# Reading an Antibody Interface on a Bacterial Plasmid Stabilization Protein

Let's start with the surface. Our binder, an antibody Fv, covers a patch of the target made mostly of helices. S9, C12, L16, H19 and D20 line one side, while K31, V34, A37, D38, F41, T45 and R46 line another. Beside them runs a loop, A3 to P7. So the patch mixes greasy spots with charges of both signs, and R6, R46 and D38 are worth remembering.

The target is a plasmid stabilization system protein from bacteria: MPAVVRPTSAACADLLAAHDWYEHQSPGLGKDFVRMADAAFAGITRQPLLFPPVHRGLRRVLLRRFPYAVYYRVDDDAIRVIAVLHTAMDLGRLGER

The starting antibody, heavy-chain variable domain then light-chain: VH: QVQLVQSGGGVVQPGRSLKLSCLASGYSISPYYMNWVKQRPGRGLEWIGRIDAEIGDTHYNQDFKDRFTISRDKSKNTLYLQMNSLRPEDTAVYYCARIILFYFDDWGQGTLVTVSS VL: DIQMTQSPSTLSASVGDRVTITCKASENIDVALSWYQQKPGKAPKLLIYGARILDTGVPSRFSGSGSGTDFTLTISSLQPDDFATYYCGQLWSLPYTFGQGTKVEVK

The predicted pose of the binder on its target:
Amino acid sequence: MPAVVRPTSAACADLLAAHDWYEHQSPGLGKDFVRMADAAFAGITRQPLLFPPVHRGLRRVLLRRFPYAVYYRVDDDAIRVIAVLHTAMDLGRLGER
Amino acid sequence: QVQLVQSGGGVVQPGRSLKLSCLASGYSISPYYMNWVKQRPGRGLEWIGRIDAEIGDTHYNQDFKDRFTISRDKSKNTLYLQMNSLRPEDTAVYYCARIILFYFDDWGQGTLVTVSS
Amino acid sequence: DIQMTQSPSTLSASVGDRVTITCKASENIDVALSWYQQKPGKAPKLLIYGARILDTGVPSRFSGSGSGTDFTLTISSLQPDDFATYYCGQLWSLPYTFGQGTKVEVK
Repeated sequence: MPAVVRPTSAACADLLAAHDWYEHQSPGLGKDFVRMADAAFAGITRQPLLFPPVHRGLRRVLLRRFPYAVYYRVDDDAIRVIAVLHTAMDLGRLGER
Repeated sequence: QVQLVQSGGGVVQPGRSLKLSCLASGYSISPYYMNWVKQRPGRGLEWIGRIDAEIGDTHYNQDFKDRFTISRDKSKNTLYLQMNSLRPEDTAVYYCARIILFYFDDWGQGTLVTVSS
Repeated sequence: DIQMTQSPSTLSASVGDRVTITCKASENIDVALSWYQQKPGKAPKLLIYGARILDTGVPSRFSGSGSGTDFTLTISSLQPDDFATYYCGQLWSLPYTFGQGTKVEVK
């Protein structure tokens, strides 16, 4: 089973953008968002193949408390997080990654 | 406030064992990977290993795998490092630390272990 | 194992100086690099994660850049509180590894 999470630079940019947006809404809310993203990453690590791929080998997990999803692929030695996007965004945006 | 409070260090003779404790307050350890990190005097940081505090799975740096064991007690919100067959080169400050995402965000204050005759 | 190499090992600087510290990974780690500050007798403190994202409460004079194998920590105008040892670390692959540290000290 993969033991580490490997975010792409695009996924890190997604996390930053969401963190900054929520922190601007209320001090501390950005940090709460990061905690929910981490909880999702941990859940993925525990059961990386729990859900079947939803699109071209990508899998998806929703964050608690925030309308965001983590999109990832499972490799032999790592979980590759491709995107962390608002759930209202179309999967078409993932094609550029 | 999130805090990791460490205890259990001291001076021990070579060949003996010691168990370090790391108590979390302000959050439950169970959703996280919890880690131990070694720092010899005047030296850099060396990762020992981690435990998924929810399910108990562990991963170790091979340099420590045979002599060191990481465990936790979820009901006490406490992380442990069992250190066996101690050697003088194990003299160090030992930190517990939490991973969030891909970085260590919370560190305990450190526990000094001195192994000498 | 991924080796993390920092430069320089020691850096003498004055308050107000621009300080640059580099970290090189022996393999591509994308952006899975973090920077930590450590003062004598204290635990490391997270400064930057994802190569360039400042942790909450970190002064804006700190910045990080890079991806792949080459990373940089910059302090735009060194303050008295910034004299410390700095470490980079990677969580790309097990075992997790750190750079050897860069001590920033008073000139």

Residues are numbered sequentially along each chain. Everything here, structures and outcomes alike, is computed by modelling the complex and judging its interface; nothing was measured.

At the start, heavy-chain L101 and F102 cover the greasy ground, heavy-chain D52 pairs with target R46, and light-chain W92 and S93 meet target R6. Each round makes one edit to the running best.

## 1. Heavy-chain F102Q

F102 sits in the third heavy-chain loop, CDR-H3, its ring packed against target P7 and C12. The edit swaps that ring for glutamine's polar amide. What would you guess?

The affinity of the F102Q variant, set against the running best, is predicted to come out far behind. The running best stays as it is. The model finds no dependable placement for Q102, so there are no new contacts to read. Probably a polar chain is a poor substitute for an aromatic ring against P7 and C12.

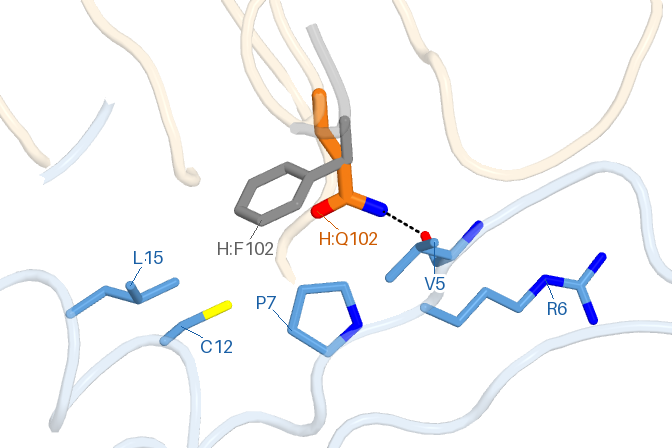
Heavy-chain F102Q, with the old side chain in gray, the new one in orange and target residues, including P7 and C12, in blue. These views use one predicted model apiece and draw its polar contacts as dashes; a bond that most other predictions lack is treated as absent in the text.

## 2. Heavy-chain L101N

Next door, L101 packs on target V34, A37, D38 and F41, and its backbone hydrogen-bonds to D38. The edit puts asparagine there: similar in size, but polar.

If L101N is engineered into this binder, the prediction is that the target will find it a looser partner. We keep the running best. Again the new residue has no reliably modelled position. The likely reason is that asparagine gives up leucine's greasy surface where V34, A37 and F41 want it.

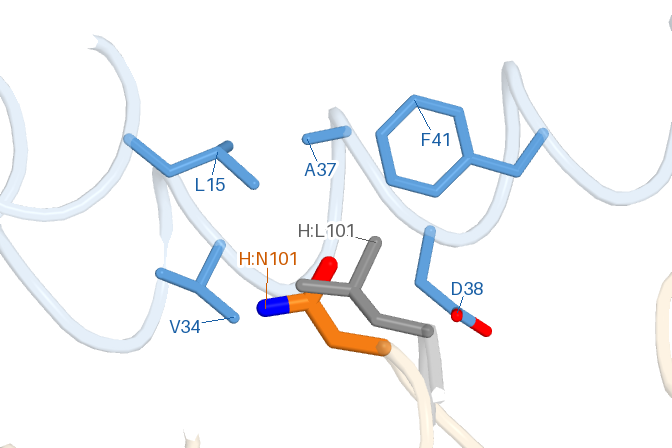
Heavy-chain L101N near target residues V34, A37, D38 and F41.

## 3. Light-chain R52T

Over to the light chain's second loop, CDR-L2. R52 only grazes target S9 here. The edit trims this long, positive side chain to a short, neutral threonine.

Introducing R52T is predicted to lower binding to the target, so it isn't carried forward. T52 has no trustworthy placement, and the slight contact with S9 doesn't explain the loss. Losing arginine's reach or charge may matter, but that is a tentative reading.

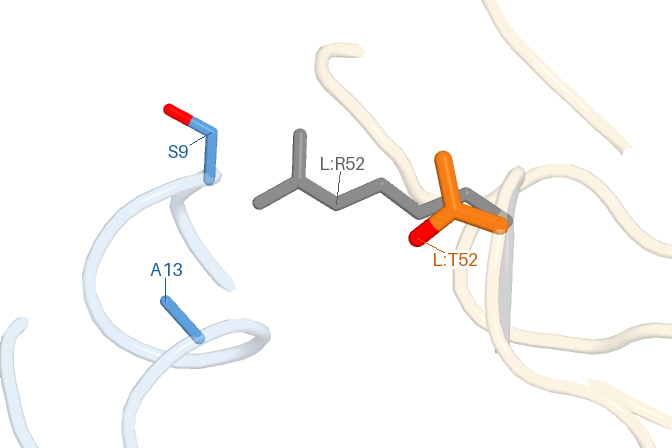
Light-chain R52T, the variant laid onto the earlier design's pose, near target residues S9 and A13.

## 4. Heavy-chain E54L

E54, in CDR-H2, packs on target R46. The edit replaces a negative side chain with a greasy one, right beside a positive charge. On paper, that sounds like a sacrifice.

Put simply, E54L is predicted to make this binder stick to the target more tightly. It becomes the running best. L54 still packs on R46, so the contact list barely moves. Perhaps leucine suits the carbon-rich length of the arginine, but the contacts alone don't settle it.

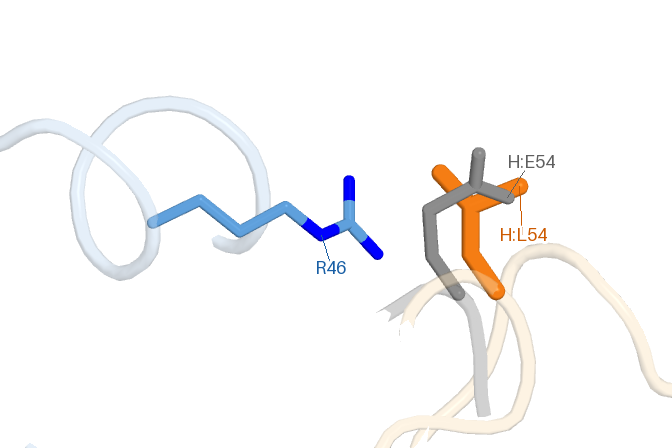
Heavy-chain E54L beside target R46.

## 5. Heavy-chain F102Y

Back to F102, still packed on target P7 and C12. This edit keeps the ring and adds one hydroxyl, a far gentler change than glutamine.

The affinity of the F102Y variant, set against the running best, is nonetheless predicted to come out far behind, and the running best stands. Y102 can't be placed with confidence. Since glutamine fared badly too, the inference is that this site tolerates added polarity poorly, even on an aromatic ring.

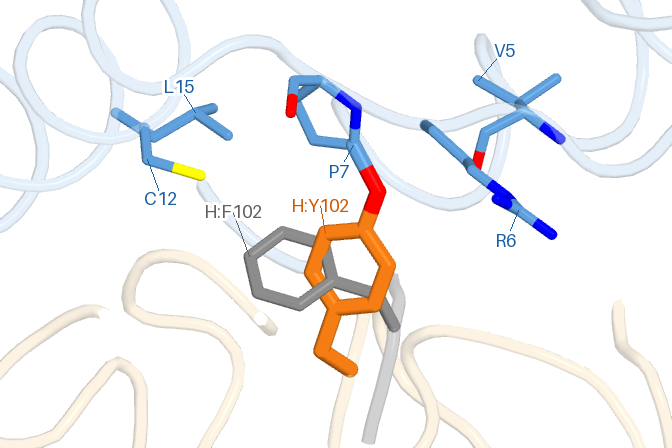
Heavy-chain F102Y near target residues V5, R6, P7, C12 and L15.

## 6. Light-chain S93G

S93 lies in CDR-L3 and hydrogen-bonds to target R6. The edit to glycine removes the side chain altogether.

If S93G is engineered into this binder, the target is predicted to find it a tighter partner. We carry it forward. G93 has only faint contact with V4 and R6, so a hydrogen bond has gone and the prediction has still improved. The contacts don't explain that.

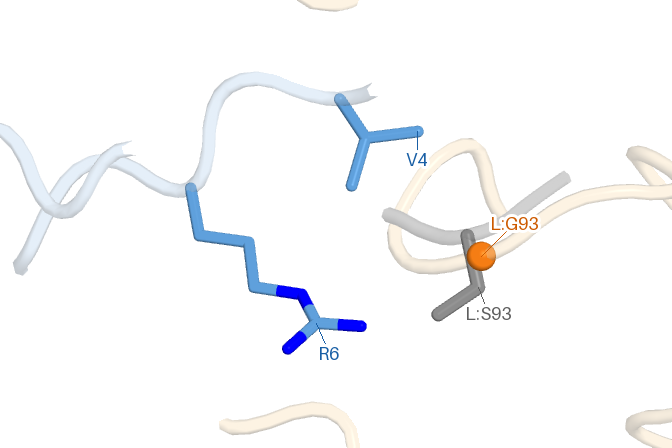
Light-chain S93G near target residues V4 and R6.

## 7. Light-chain V31S

In CDR-L1, V31 packs on target S9. The edit makes it serine: slightly smaller, and polar.

Introducing V31S is predicted to leave binding to the target about where it was, so the running best is unchanged. S31 hydrogen-bonds to S9 and packs on S9 and C12. Nearby, light-chain D30 trades a salt bridge with target R80 for contacts with T8 and S9. Gains and losses may simply offset each other.

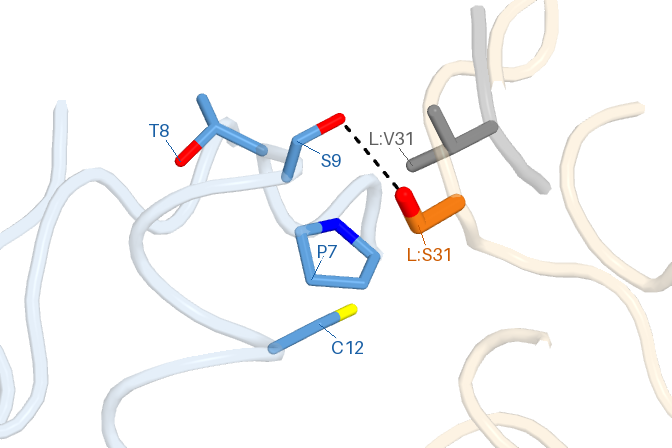
Light-chain V31S near target residues P7, T8, S9 and C12.

## 8. Light-chain T56D

T56, in CDR-L2, has only a light touch on target H19. The edit brings in a negative charge.

Put simply, T56D is predicted to make this binder stick to the target about as before. It isn't adopted. D56 does hydrogen-bond to H19, which suits a polar pair, yet the new bond seems to add little overall.

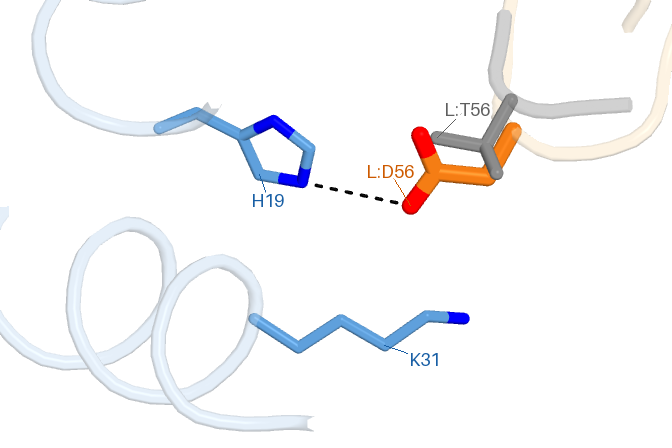
Light-chain T56D near target residues H19 and K31.

## 9. Light-chain T56L

Same position, opposite chemistry: T56, still brushing H19, becomes a larger, greasy leucine.

The affinity of the T56L variant, set against the running best, is predicted to come out behind, and we stay where we were. L56 makes only slight contact, now with target E23. A greasy side chain probably has little to gain beside a charged glutamate.

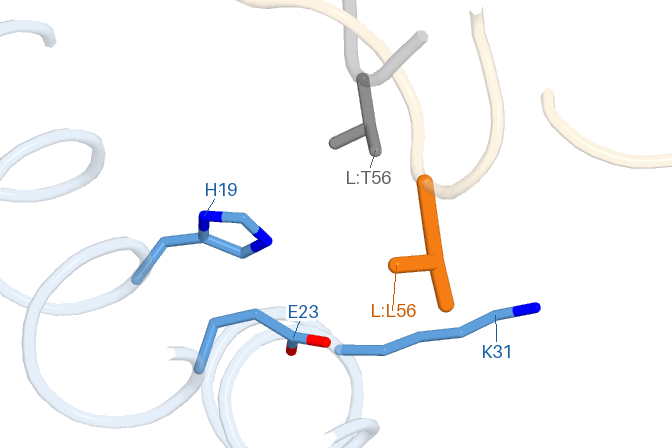
Light-chain T56L near target residues H19, E23 and K31.

## 10. Light-chain G93D

We return to position 93, now glycine, with its faint contact to V4 and R6. The edit installs aspartate, a negative charge facing a positive one.

If G93D is engineered into this binder, the target is predicted to find it a tighter partner, and this is the new running best. D93 forms a salt bridge with R6, and opposite charges are the natural explanation. Other contacts shift too: heavy-chain F102 now packs on F41 rather than C12, and heavy-chain Y103 packs on V34.

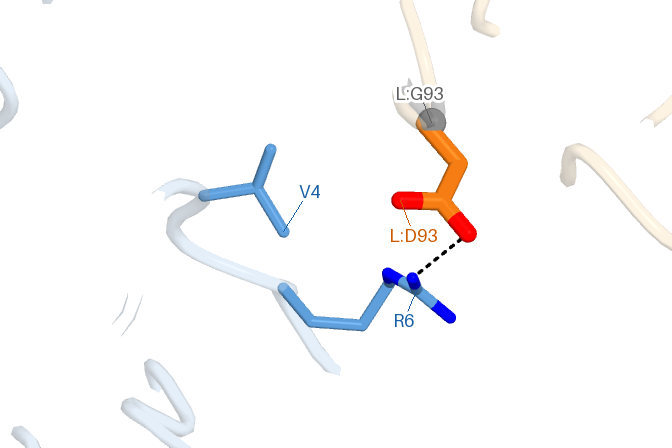
Light-chain G93D near target residues V4 and R6, with the old binder laid onto the new pose.

## 11. Light-chain V31L

In this pose, V31 packs on target L16. The edit lengthens it to leucine, greasy against greasy. Care to bet?

Introducing V31L is predicted to lower binding to the target by a wide margin, so it is dropped. L31 still packs on L16, and light-chain D30 even gains a hydrogen bond to S9. The contacts don't account for the drop; the extra bulk may be what hurts, since the smaller serine was tolerated.

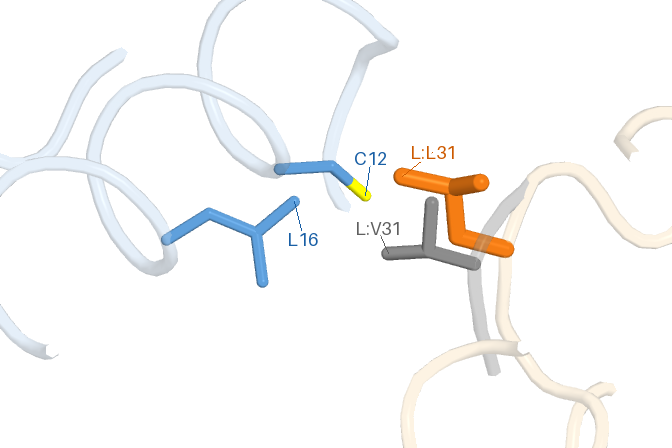
Light-chain V31L near target residues C12 and L16.

## 12. Heavy-chain S30A

S30, in CDR-H1, sits at the edge, just within reach of target R46. The edit removes its hydroxyl.

Put simply, S30A is predicted to make this binder stick to the target much as before, and the running best holds. A30 keeps the same marginal contact with R46, so the hydroxyl was probably doing little.

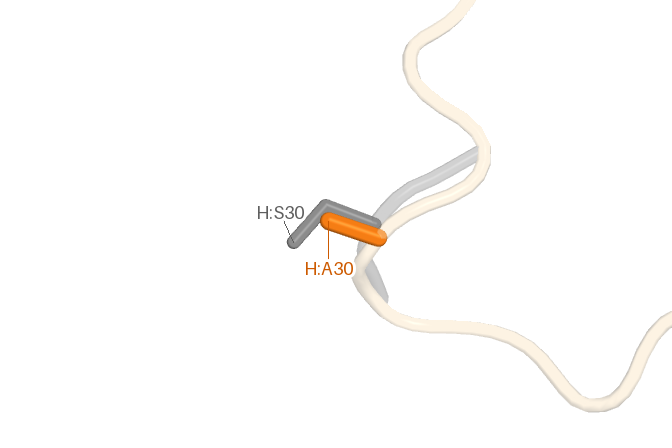
Heavy-chain S30A, with no target residue close enough to be drawn.

## 13. Heavy-chain Y103F

Y103, in CDR-H3, packs on target V34. The edit takes away its hydroxyl and leaves the ring.

The affinity of the Y103F variant, set against the running best, is predicted to come out about even, so nothing is carried forward. F103 still packs on V34, although neighbouring F102 loses its packing on F41. The ring, rather than the hydroxyl, seems to be the useful part.

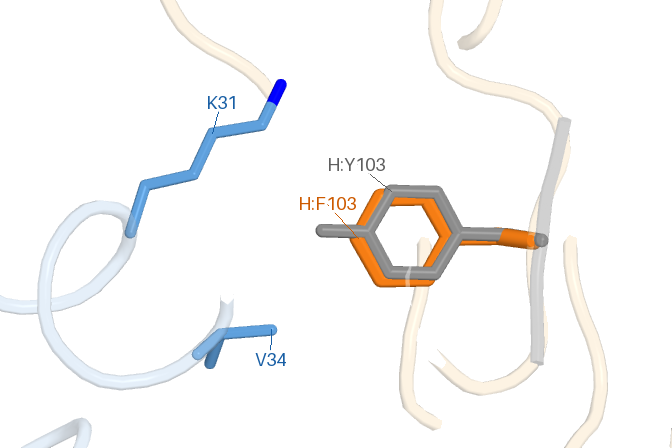
Heavy-chain Y103F near target residues K31 and V34.

## 14. Heavy-chain A53G

A53 is in CDR-H2, between two residues that matter to R46, but makes no steady contact itself. The edit to glycine removes its methyl group.

If A53G is engineered into this binder, the target is predicted to find it a practically unchanged partner. The running best remains. G53 makes no steady contact either, which fits a side chain that wasn't taking part.

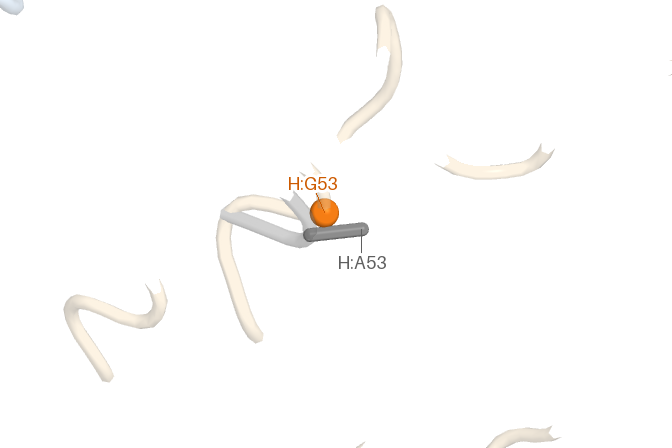
Heavy-chain A53G, with no target residue close enough to be drawn.

## 15. Heavy-chain L101P

L101 again, packed on V34, A37, D38 and F41, its backbone bonded to D38. The edit is proline: still nonpolar, but rigid.

Introducing L101P is predicted to lower binding to the target severely, and the running best is kept. P101 packs only on D38 and F41, its backbone bond is gone, and the whole pose shifts. Light-chain R52 also loses a salt bridge with target D20. Proline's stiffness probably doesn't suit this loop.

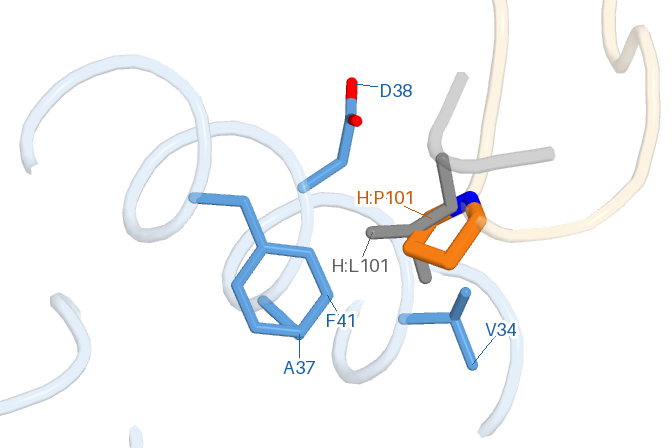
Heavy-chain L101P near target residues V34, A37, D38 and F41.

## 16. Heavy-chain P31D

P31, in CDR-H1, makes a backbone hydrogen bond to target R46. The edit introduces a flexible, negative aspartate.

Put simply, P31D is predicted to make this binder stick to the target about as before, so it isn't adopted. D31 loses the bond to R46 and barely meets D38, while F102 again loses F41. That backbone bond is apparently not essential.

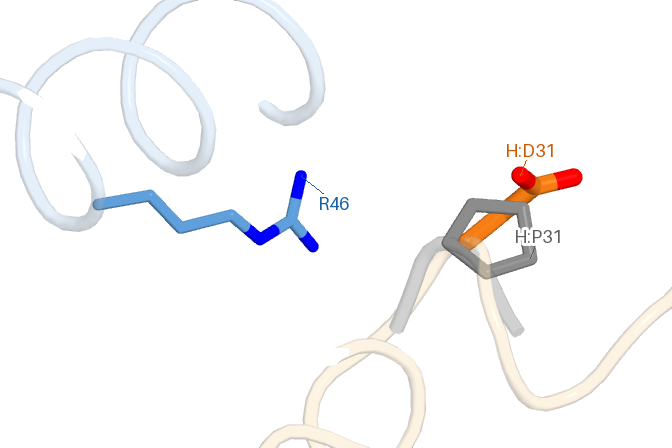
Heavy-chain P31D near target R46.

## What this target wants from a binder

The overall best is therefore the design from round 10, carrying heavy-chain E54L and light-chain S93D relative to the start. It is predicted to bind far better than the starting antibody. Heavy-chain, then light-chain: VH: QVQLVQSGGGVVQPGRSLKLSCLASGYSISPYYMNWVKQRPGRGLEWIGRIDALIGDTHYNQDFKDRFTISRDKSKNTLYLQMNSLRPEDTAVYYCARIILFYFDDWGQGTLVTVSS VL: DIQMTQSPSTLSASVGDRVTITCKASENIDVALSWYQQKPGKAPKLLIYGARILDTGVPSRFSGSGSGTDFTLTISSLQPDDFATYYCGQLWDLPYTFGQGTKVEVK

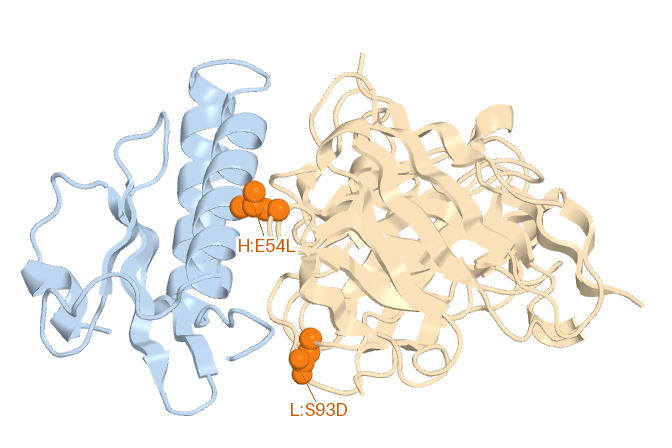
The whole final complex, target in pale blue and binder in pale orange, with the side chains that differ from the start shown as orange spheres.

The predictions favor a greasy centre in CDR-H3. Keep leucine at heavy-chain 101, where both asparagine and proline lose ground, and phenylalanine at 102, where even tyrosine's hydroxyl is costly.

Around that centre, match the charges. At light-chain 93, aspartate facing R6 is favored over glycine, which is itself favored over serine. Keep arginine at light-chain 52; in the final model it pairs with D20. Heavy-chain D52 still pairs with R46, though no round tested it, and leucine is favored over glutamate at 54 for reasons that remain uncertain.

Mind size as well. Light-chain 31 accepts valine or serine but not leucine, and light-chain 56 accepts threonine or aspartate but not leucine. The single edits tried at heavy-chain 30, 31, 53 and 103 changed little, so those positions look like places with some freedom.

Above all, the predictions advise against polarity at heavy-chain 102, proline at heavy-chain 101 and extra bulk at light-chain 31. Whether any of these antibodies really binds is a question for the bench.